User: What is the target, and where is its site?

Model: It is a GIY-YIG domain-containing protein, possibly just one domain of it. The site combines helices with loops. Every structure and binding effect described here is computed, not measured.

User: The binder is an antibody Fv.
Target sequence: MVKRYFPYKSDKAGKKFYIINNEDKKIYFGATGYEHFTEGHLDERRKLAYFSRHRNDKINDPNSSGFWSFRYLWLYPSYDQAYKKIIPILKLYHLV
Starting design: VH: QVQLQQSDAELVKPGASVKISCKASGYDFTDFFMHWVKQKPEQGLEWIGYIFVALDDIKYNEKFKGKATLTADKSSSTAYMQLNSLTSEDSAVYFCKMDGPEYWGQGTTLTVSS VL: DIVMTQSQKFMSTSLGNRVSVTCKASQNVDNQVAWFQQKPGQSPKTLIYSASRRLSGVPDRFTGSGSGTDFTLTINNVQSEDLAEYFCQQYYTQPYTFGGGTKLEIK

Computed backbone of the complex, before any changes:
């Protein structure tokens, strides 16, 4: 049984990850061929550039690709740290 | 659980400044957008701006540039909004709102009277 | 600025009825619309985000729909505690803007 709102490595070309929402829909995020903050050089300037380009994205909606891209790939310095910060948000929305 | 506690109502003279506080508890408020909203008695809600502490990003509605200044103190988990050069048009209830978890402060009533 | 228009300022209904509050954006806002409830003397409470997604603790009789420019908050089986003013807001582009509000009366 797969966990909902958990980042799995993508089974779709061009995307790095997906989550499964509470409607059993796959939400893909993280374009392949692009270095993300979480996996790259931890470059604060690239993090700020990403945020500047994407601030109109739905970054506060856990059912959006923008939420996961921003918070899992760009906001924090490691995958483990990112997911630990996301869990409380999911609990606030009663999704986990 | 998240709570947003705003400072008490203010009665001030025209031309003065006021600083309204919004203390967050229950979560790390630096990872969420903190918005400020103005509500006048005749039912207008206006977005003033936000502060996003994690990225040092502060944005204002153009109507409030020069009127409002948004700051935050990480150590006290408190966001602040300063309103300058007050007039009777600034009399309103002011709310802080944490975006994402969607919590609202209780509101701070500002009365500017001569 | 994107203007959010709630054409009905007042609505009156009876307990158990279904009521729909509408909101029209002056240009496309995708699904980046929220709905708020404000009871007399209280701060607003967020009901719906992303046009159709309920926050936890919001009764399932509240539903949101729409995308683009036309949005609807539907209240099924209206209860006495639903006496409030309802606002839409777009957060697609800054400045974020609110609708003018719709006051719901319960007869």
């Amino acid at each position: 049984m797969v966990k909902r709102y958990f980042p799995y490595k993508s089974d779709k070309a061009g995307k790095k990850f997906y989550i499964i929402n509470n409607e059993d829909k796959k939400i893909y995020f993280g374009a392949t061929g692009y270095e993300h903050f979480t996996e790259g050089h931890l470059d604060e300037r690239r993090k700020l550039a990403y945020f500047s380009r994407h601030r109109n994205d739905k970054i506060n909606d856990p059912n959006s690709s923008g939420f996961w891209s921003f918070r899992y790939l760009w906001l924090y310095p490691s995958y483990d740290q990112a997911y630990k910060k996301i869990i409380p948000i999911l609990k606030l929305y009663h999704l986990v | 659980q998240v709570q947003l506690q705003q400072s008490d109502a203010e009665l001030v003279k025209p031309g003065a400044s006021v600083k309204i506080s919004c203390k967050a508890s229950g979560y790390d408020f630096t990872d969420f957008f903190m918005h400020w909203v103005k509500q006048k008695p005749e039912q207008g809600l206006e977005w003033i701006g936000y502060i996003f502490v994690a990225l040092d990003d502060i944005k204002y509605n153009e109507k409030f540039k020069g009127k409002a200044t948004l700051t935050a103190d990480k150590s006290s988990s408190t966001a602040y909004m300063q309103l300058n050069s007050l007039t009777s048009e600034d009399s309103a209830v002011y709310f802080c709102k944490m975006d994402g978890p969607e919590y609202w402060g209780q509101g701070t009533t500002l009365t500017v009277s001569s | 600025d994107i203007v959010m228009t709630q054409s009905q300022k007042f609505m009156s209904t009876s307990l158990g009825n279904r009521v729909s509050v509408t909101c029209k954006a002056s240009q496309n806002v995708d699904n980046q619309v929220a709905w708020f409830q404000q009871k007399p003397g209280q701060s607003p409470k967020t009901l719906i985000y992303s046009a159709s997604r309920r926050l936890s603790g919001v009764p399932d009789r509240f539903t949101g729909s729409g995308s683009g420019t036309d949005f609807t908050l539907t209240i099924n089986n209206v209860q006495s505690e639903d006496l409030a003013e309802y606002f839409c807001q777009q957060y697609y582009t800054q400045p974020y803007t609110f609708g003018g509000g719709t006051k719901l009366e319960i007869k």

I'll mark heavy and light chain residues H: and L:, leave target residues unprefixed, and number each chain sequentially. Is L:Q32H likely to make the binder stickier?

Model: Yes, likely stickier. The starting design has no reliably modelled pose, whereas this variant settles with its CDR-L1 histidine hydrogen bonded to the backbone of N56. A rigid ring may present that bond better than flexible glutamine. This becomes the working design.

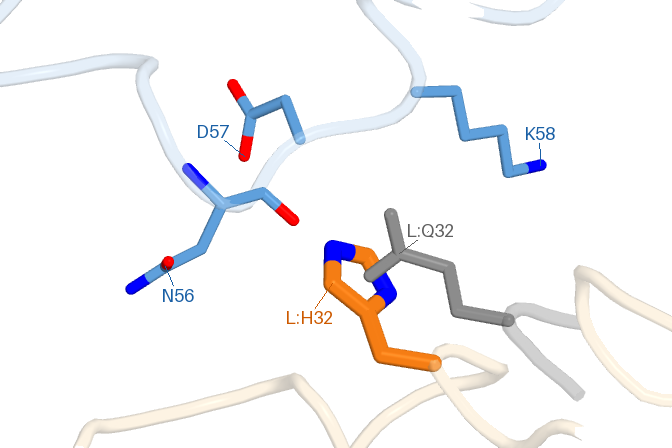
L:Q32H near target N56, D57 and K58, with the old side chain gray, the new one orange and target residues blue. Dashes in these pictures mark polar contacts in a single prediction; only those that persist from model to model count as bonds in the text.

User: Predict the consequence of H:D31N for target engagement.

Model: Probably weaker engagement. The CDR-H1 aspartate rests against I89 and bonds to R71 through its backbone. Asparagine could in principle do both, so these contacts don't explain why the pose becomes uncertain. The aspartate stays.

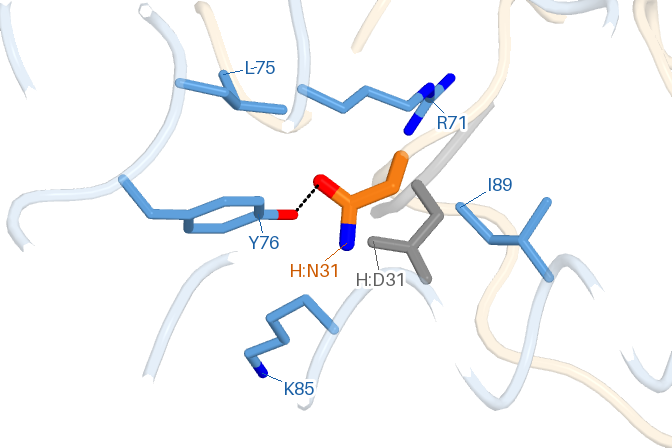
H:D31N with target R71, L75, Y76, K85 and I89.

User: Are H:L55V and L:T93S together neutral for binding?

Model: Yes, neutral in the prediction. In CDR-H2, leucine lies against F51, F70 and L75, while the shorter valine reaches only F51. In CDR-L3, threonine grazes N56 and serine makes no lasting contact. The losses seem tolerable, but neither mutation is kept.

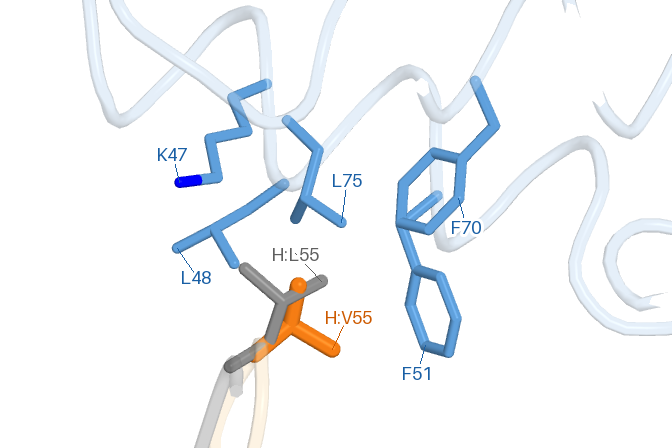
H:L55V with target K47, L48, F51, F70 and L75.

User: Is binding preserved, improved or reduced following L:Y96L?

Model: Reduced, by prediction. This CDR-L3 tyrosine both touches N56 and hydrogen bonds to it. Leucine has neither ring nor hydroxyl, which may be why no dependable pose emerges. Tyrosine stays.

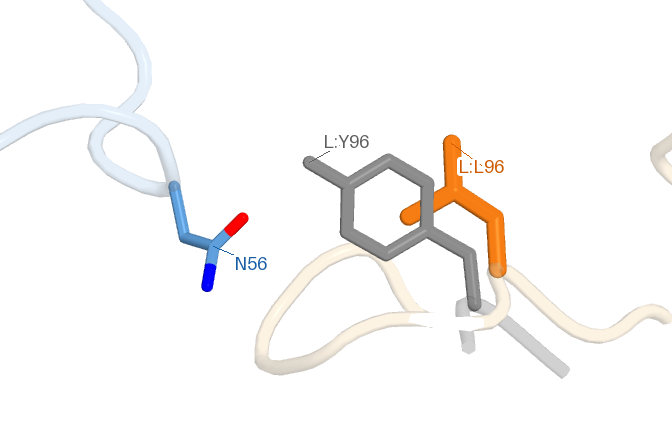
L:Y96L beside target N56.

User: Is H:D31A likely to make the binder stickier?

Model: No, likely unchanged. Alanine keeps the backbone bond to R71, though contact with I89 goes and L:Y96 no longer presses against N56. The negative charge thus looks dispensable, leaving the asparagine result unexplained. The working design stands.

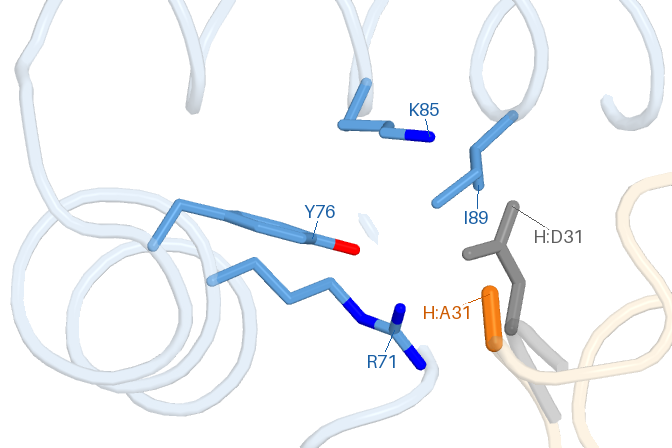
H:D31A with target R71, Y76, K85 and I89.

User: What does H:D57Q do to engagement?

Model: Probably no change. In CDR-H2, glutamine keeps aspartate's contact with F51 but loses its salt bridge to R55. H:Y50 also loses its hydrogen bond to R55, while H:L55 gains contact with K47. R55 appears to be a minor anchor. The mutation is not kept.

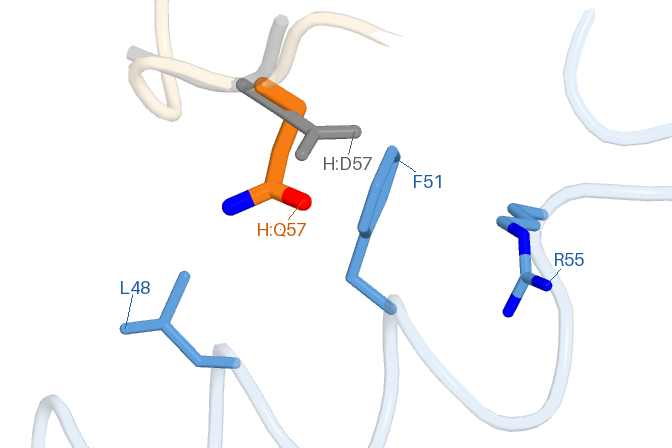
H:D57Q with target L48, F51 and R55.

User: Is H:F52H a neutral change?

Model: No, it's predicted to be strongly detrimental. This CDR-H2 phenylalanine nestles against F51 and F70, and with histidine the model finds no convincing pose. A smaller, more polar ring presumably suits that greasy aromatic patch poorly. Phenylalanine stays.

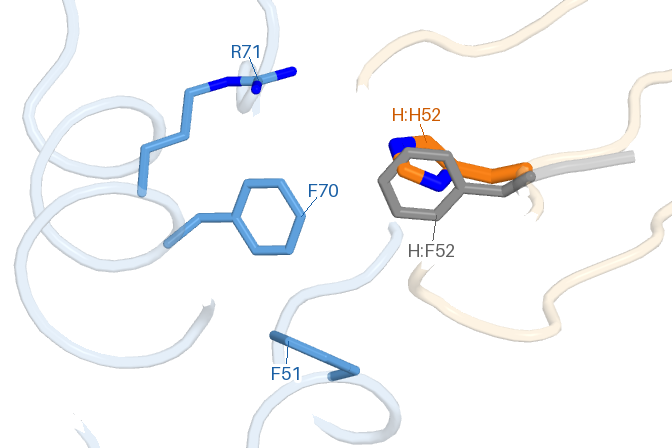
H:F52H with target F51, F70 and R71.

User: How does binding fare following H:D99N?

Model: It is predicted to be preserved. The CDR-H3 aspartate hydrogen bonds to N60, which asparagine merely brushes. Other shifts may compensate: D61 trades its bond with L:Y49 for one with L:S50, and contacts with K58 and Y93 appear as others with L92 and N56 disappear. The working design stands.

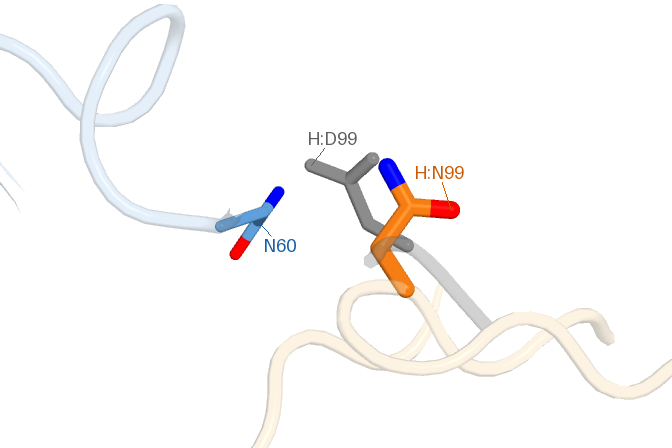
H:D99N beside target N60.

User: Is L:S50D likely to make it stickier?

Model: No, likely unchanged. The CDR-L2 serine skims K58 and D61. Aspartate leans on K58 without forming a salt bridge, and any attraction might be offset by the nearby negative D61. Serine stays.

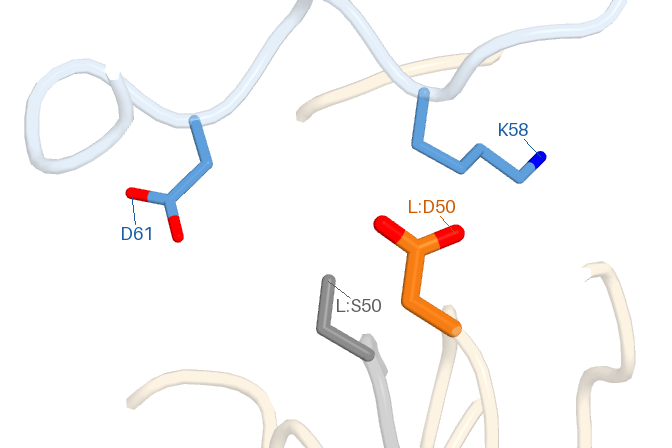
L:S50D with target K58 and D61.

User: Predict the consequence of L:S50F.

Model: Probably weaker engagement. Serine's light contacts give way to an uncertain pose. Since aspartate is tolerated, the trouble may be fitting a bulky, nonpolar ring beside the charged K58 and D61. The mutation is dropped.

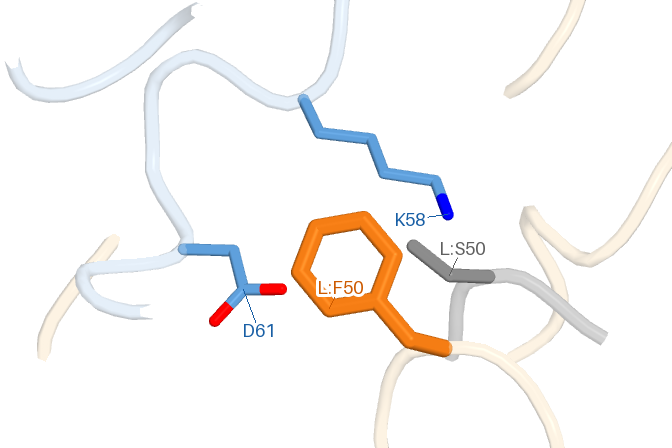
L:S50F with target K58 and D61.

User: Is combining H:L55A with L:R53N neutral?

Model: No, it's detrimental in the model, and no pose is trustworthy. Alanine gives up most of the side chain that meets F51, F70 and L75. In CDR-L2, asparagine replaces an arginine that forms a salt bridge with D61 and touches N63. Either loss could be responsible, and neither mutation is kept.

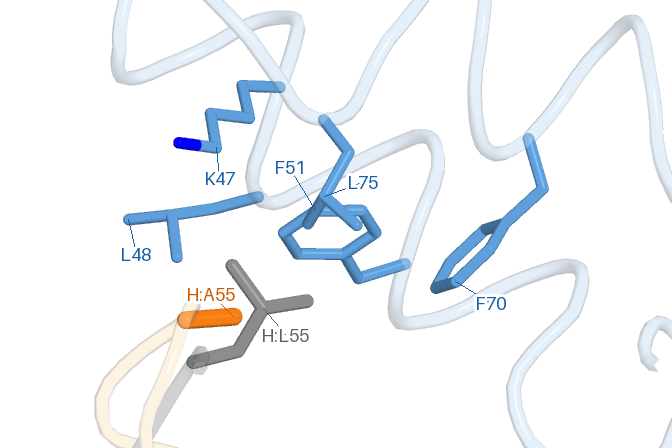
H:L55A with target K47, L48, F51, F70 and L75.

User: Is binding preserved, improved or reduced following H:F32L with L:H32Y?

Model: Improved, as computed. In CDR-H1, leucine retains phenylalanine's contact with I89 but not L92. The light chain tyrosine keeps the bond to the N56 backbone and adds contact with N56 and K58. L:N31 gains a bond to K58, although bonds to R55 and D61 vanish elsewhere. A closer fit to the N56 loop is a plausible cause, but the two mutations can't be credited separately. Both enter the working design.

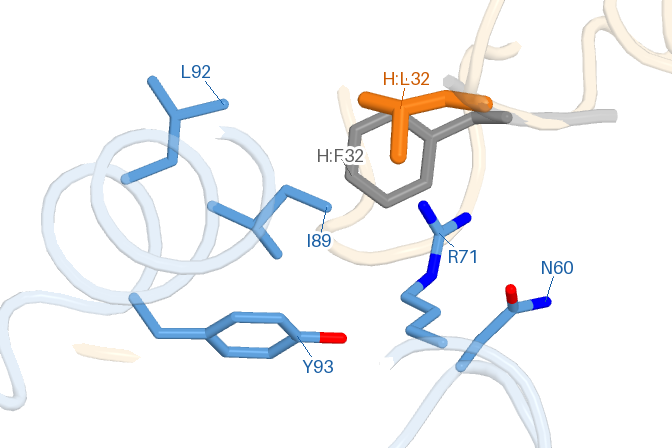
H:F32L with target N60, R71, I89, L92 and Y93.

User: Is H:A54E likely to make the binder stickier?

Model: Yes, likely stickier. Alanine makes no lasting contact from this CDR-H2 position, while the longer glutamate reaches L75. H:D28 and H:D31 also gain salt bridges to K85, as H:V2 and H:Y27 lose contact with L92. The benefit may come from reach and this resettling, since glutamate forms no salt bridge itself. It is carried forward.

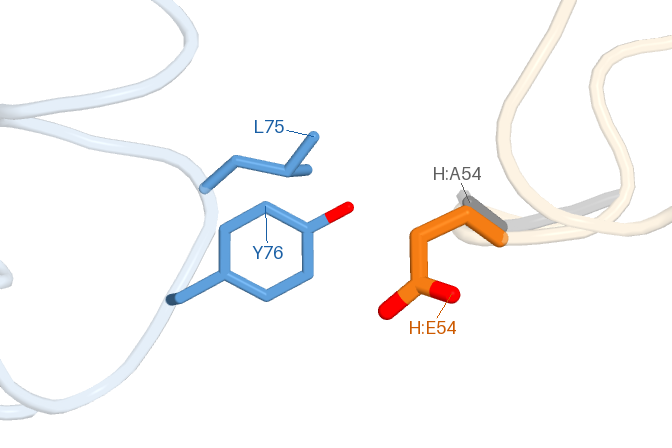
H:A54E with target L75 and Y76.

User: What is the consequence of L:S56N for engagement?

Model: Probably no change. Serine and asparagine both touch H94 and hydrogen bond to it from CDR-L2, so either small polar side chain seems to serve. Serine stays.

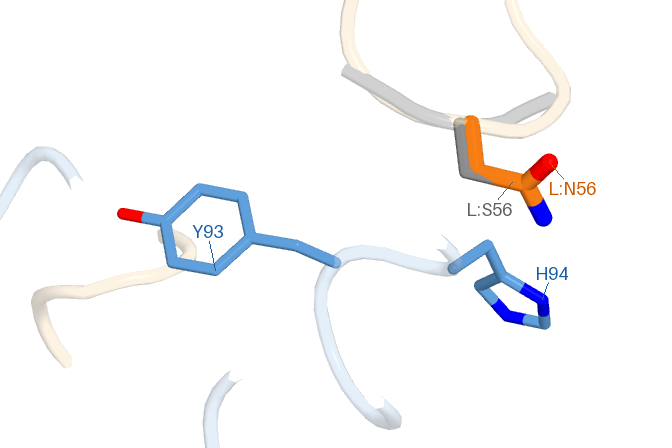
L:S56N with target Y93 and H94.

User: Is H:D99S neutral for binding?

Model: No, it's predicted to be detrimental. Serine still touches N60, but its hydrogen bond switches from N60 to the target's D57. That residue also gains contacts with H:H35 and L:Y91, yet sits near the like-charged H:E102. Contacts with K47, L48 and K58 are lost too. Asparagine gave up the N60 bond without an evident cost, so this wider rearrangement is the likelier cause. Aspartate stays.

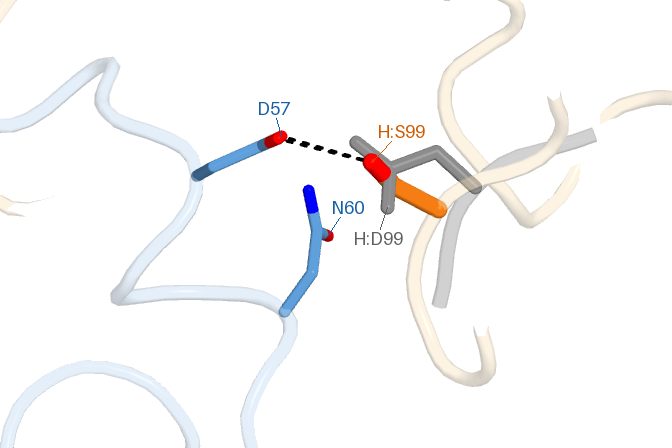
H:D99S with target D57 and N60.

User: On the current working design, is binding preserved, improved or reduced following H:D31A?

Model: Improved, in the prediction. Alanine keeps the backbone bond to R71 while giving up aspartate's hydrogen bond to Y76 and salt bridge to K85. H:E54 now reaches Y76 and H:Y27 regains L92, though H:L55 loses K47. The smaller residue may let its neighbors settle closer. The same mutation looked neutral earlier, so its value seems to depend on its surroundings. It joins the working design.

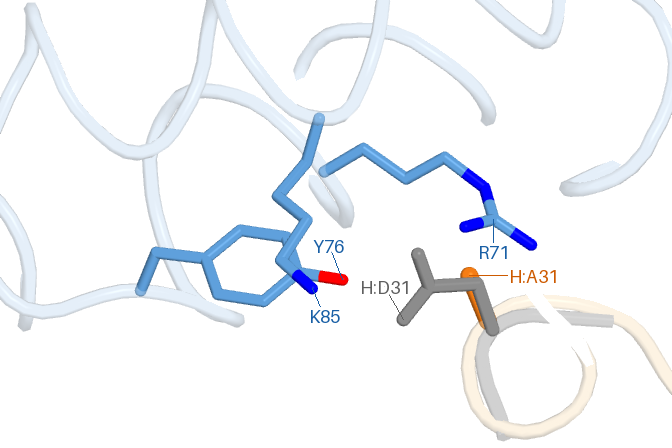
H:D31A with target R71, Y76 and K85.

User: Is L:Y32F likely to make it stickier?

Model: No, likely less sticky. Without the hydroxyl, the ring still meets K58 but loses both its contact with N56 and the backbone bond. L:N31 also lets go of K58, and new contacts elsewhere apparently don't compensate. Histidine and tyrosine both make the N56 bond, suggesting that this ring needs a polar group. Tyrosine stays.

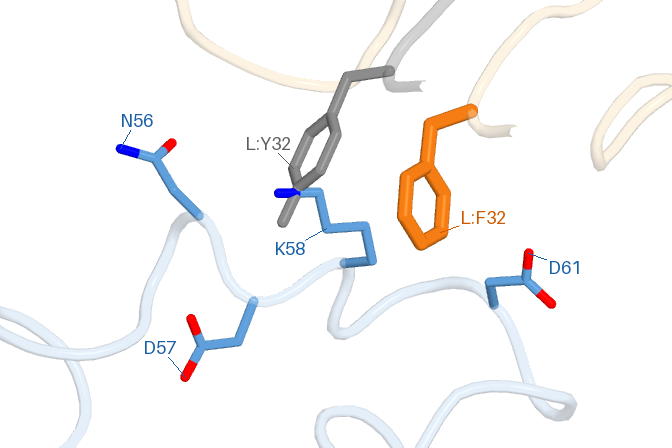
L:Y32F with target N56, D57, K58 and D61.

User: Predict the consequence of H:P101M.

Model: Probably much weaker engagement. The CDR-H3 proline sits against L92 and Y93, while methionine keeps only Y93. The light chain also loses the L:Y32 bond to N56, the L:L55 contact with Y93 and the L:S56 bond to H94. Such widespread losses suggest that compact, rigid proline helps seat both chains. It stays.

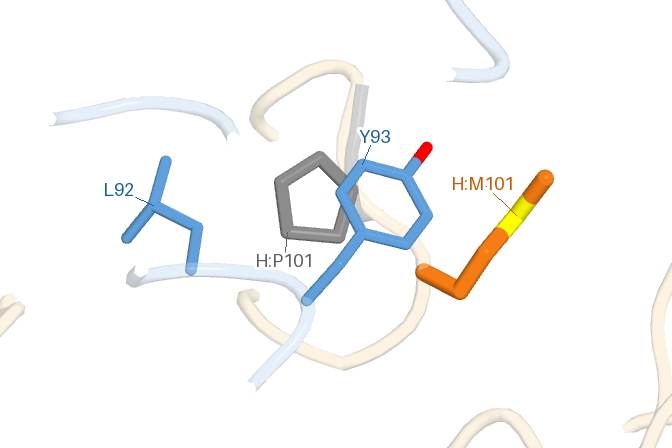
H:P101M with target L92 and Y93.

User: Which design comes out best overall?

Model: The one carrying H:D31A, H:F32L, H:A54E and L:Q32Y, the last reached through histidine. It is predicted to bind far better than the start, with a confidently modelled interface.
Final design: VH: QVQLQQSDAELVKPGASVKISCKASGYDFTALFMHWVKQKPEQGLEWIGYIFVELDDIKYNEKFKGKATLTADKSSSTAYMQLNSLTSEDSAVYFCKMDGPEYWGQGTTLTVSS VL: DIVMTQSQKFMSTSLGNRVSVTCKASQNVDNYVAWFQQKPGQSPKTLIYSASRRLSGVPDRFTGSGSGTDFTLTINNVQSEDLAEYFCQQYYTQPYTFGGGTKLEIK

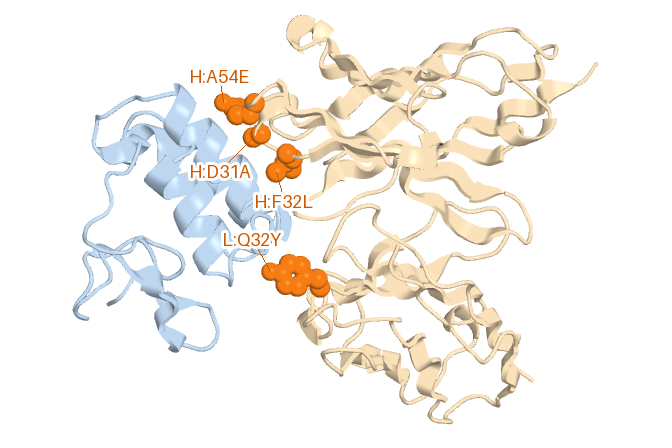
The final complex, with the target pale blue, the binder pale orange and side chains that differ from the start as orange spheres.

User: What does this target want from a binder?

Model: The predictions favor nonpolar contact on two patches. Around F51, F70 and L75, they favor phenylalanine at H:52 and a hydrophobic residue such as leucine at H:55, with glutamate at H:54 reaching L75 and Y76. Along I89, L92 and Y93, they favor proline at H:101, accompanied by H:L32 and H:Y27. A small alanine suits H:31 in this setting, where the backbone bonds to R71 and neighboring H:D28 pairs with K85.

On the target's loops, they favor hydrogen bonding: tyrosines at L:32 and L:96 for N56, aspartate or asparagine at H:99 beside N60, and small polar residues at L:50 and L:56 facing D61 and H94.

They argue against a polar ring at H:52, methionine at H:101, bulk at L:50, serine at H:99, asparagine at H:31, trimming H:L55 and L:R53 together, and nonpolar replacements for either tyrosine at N56.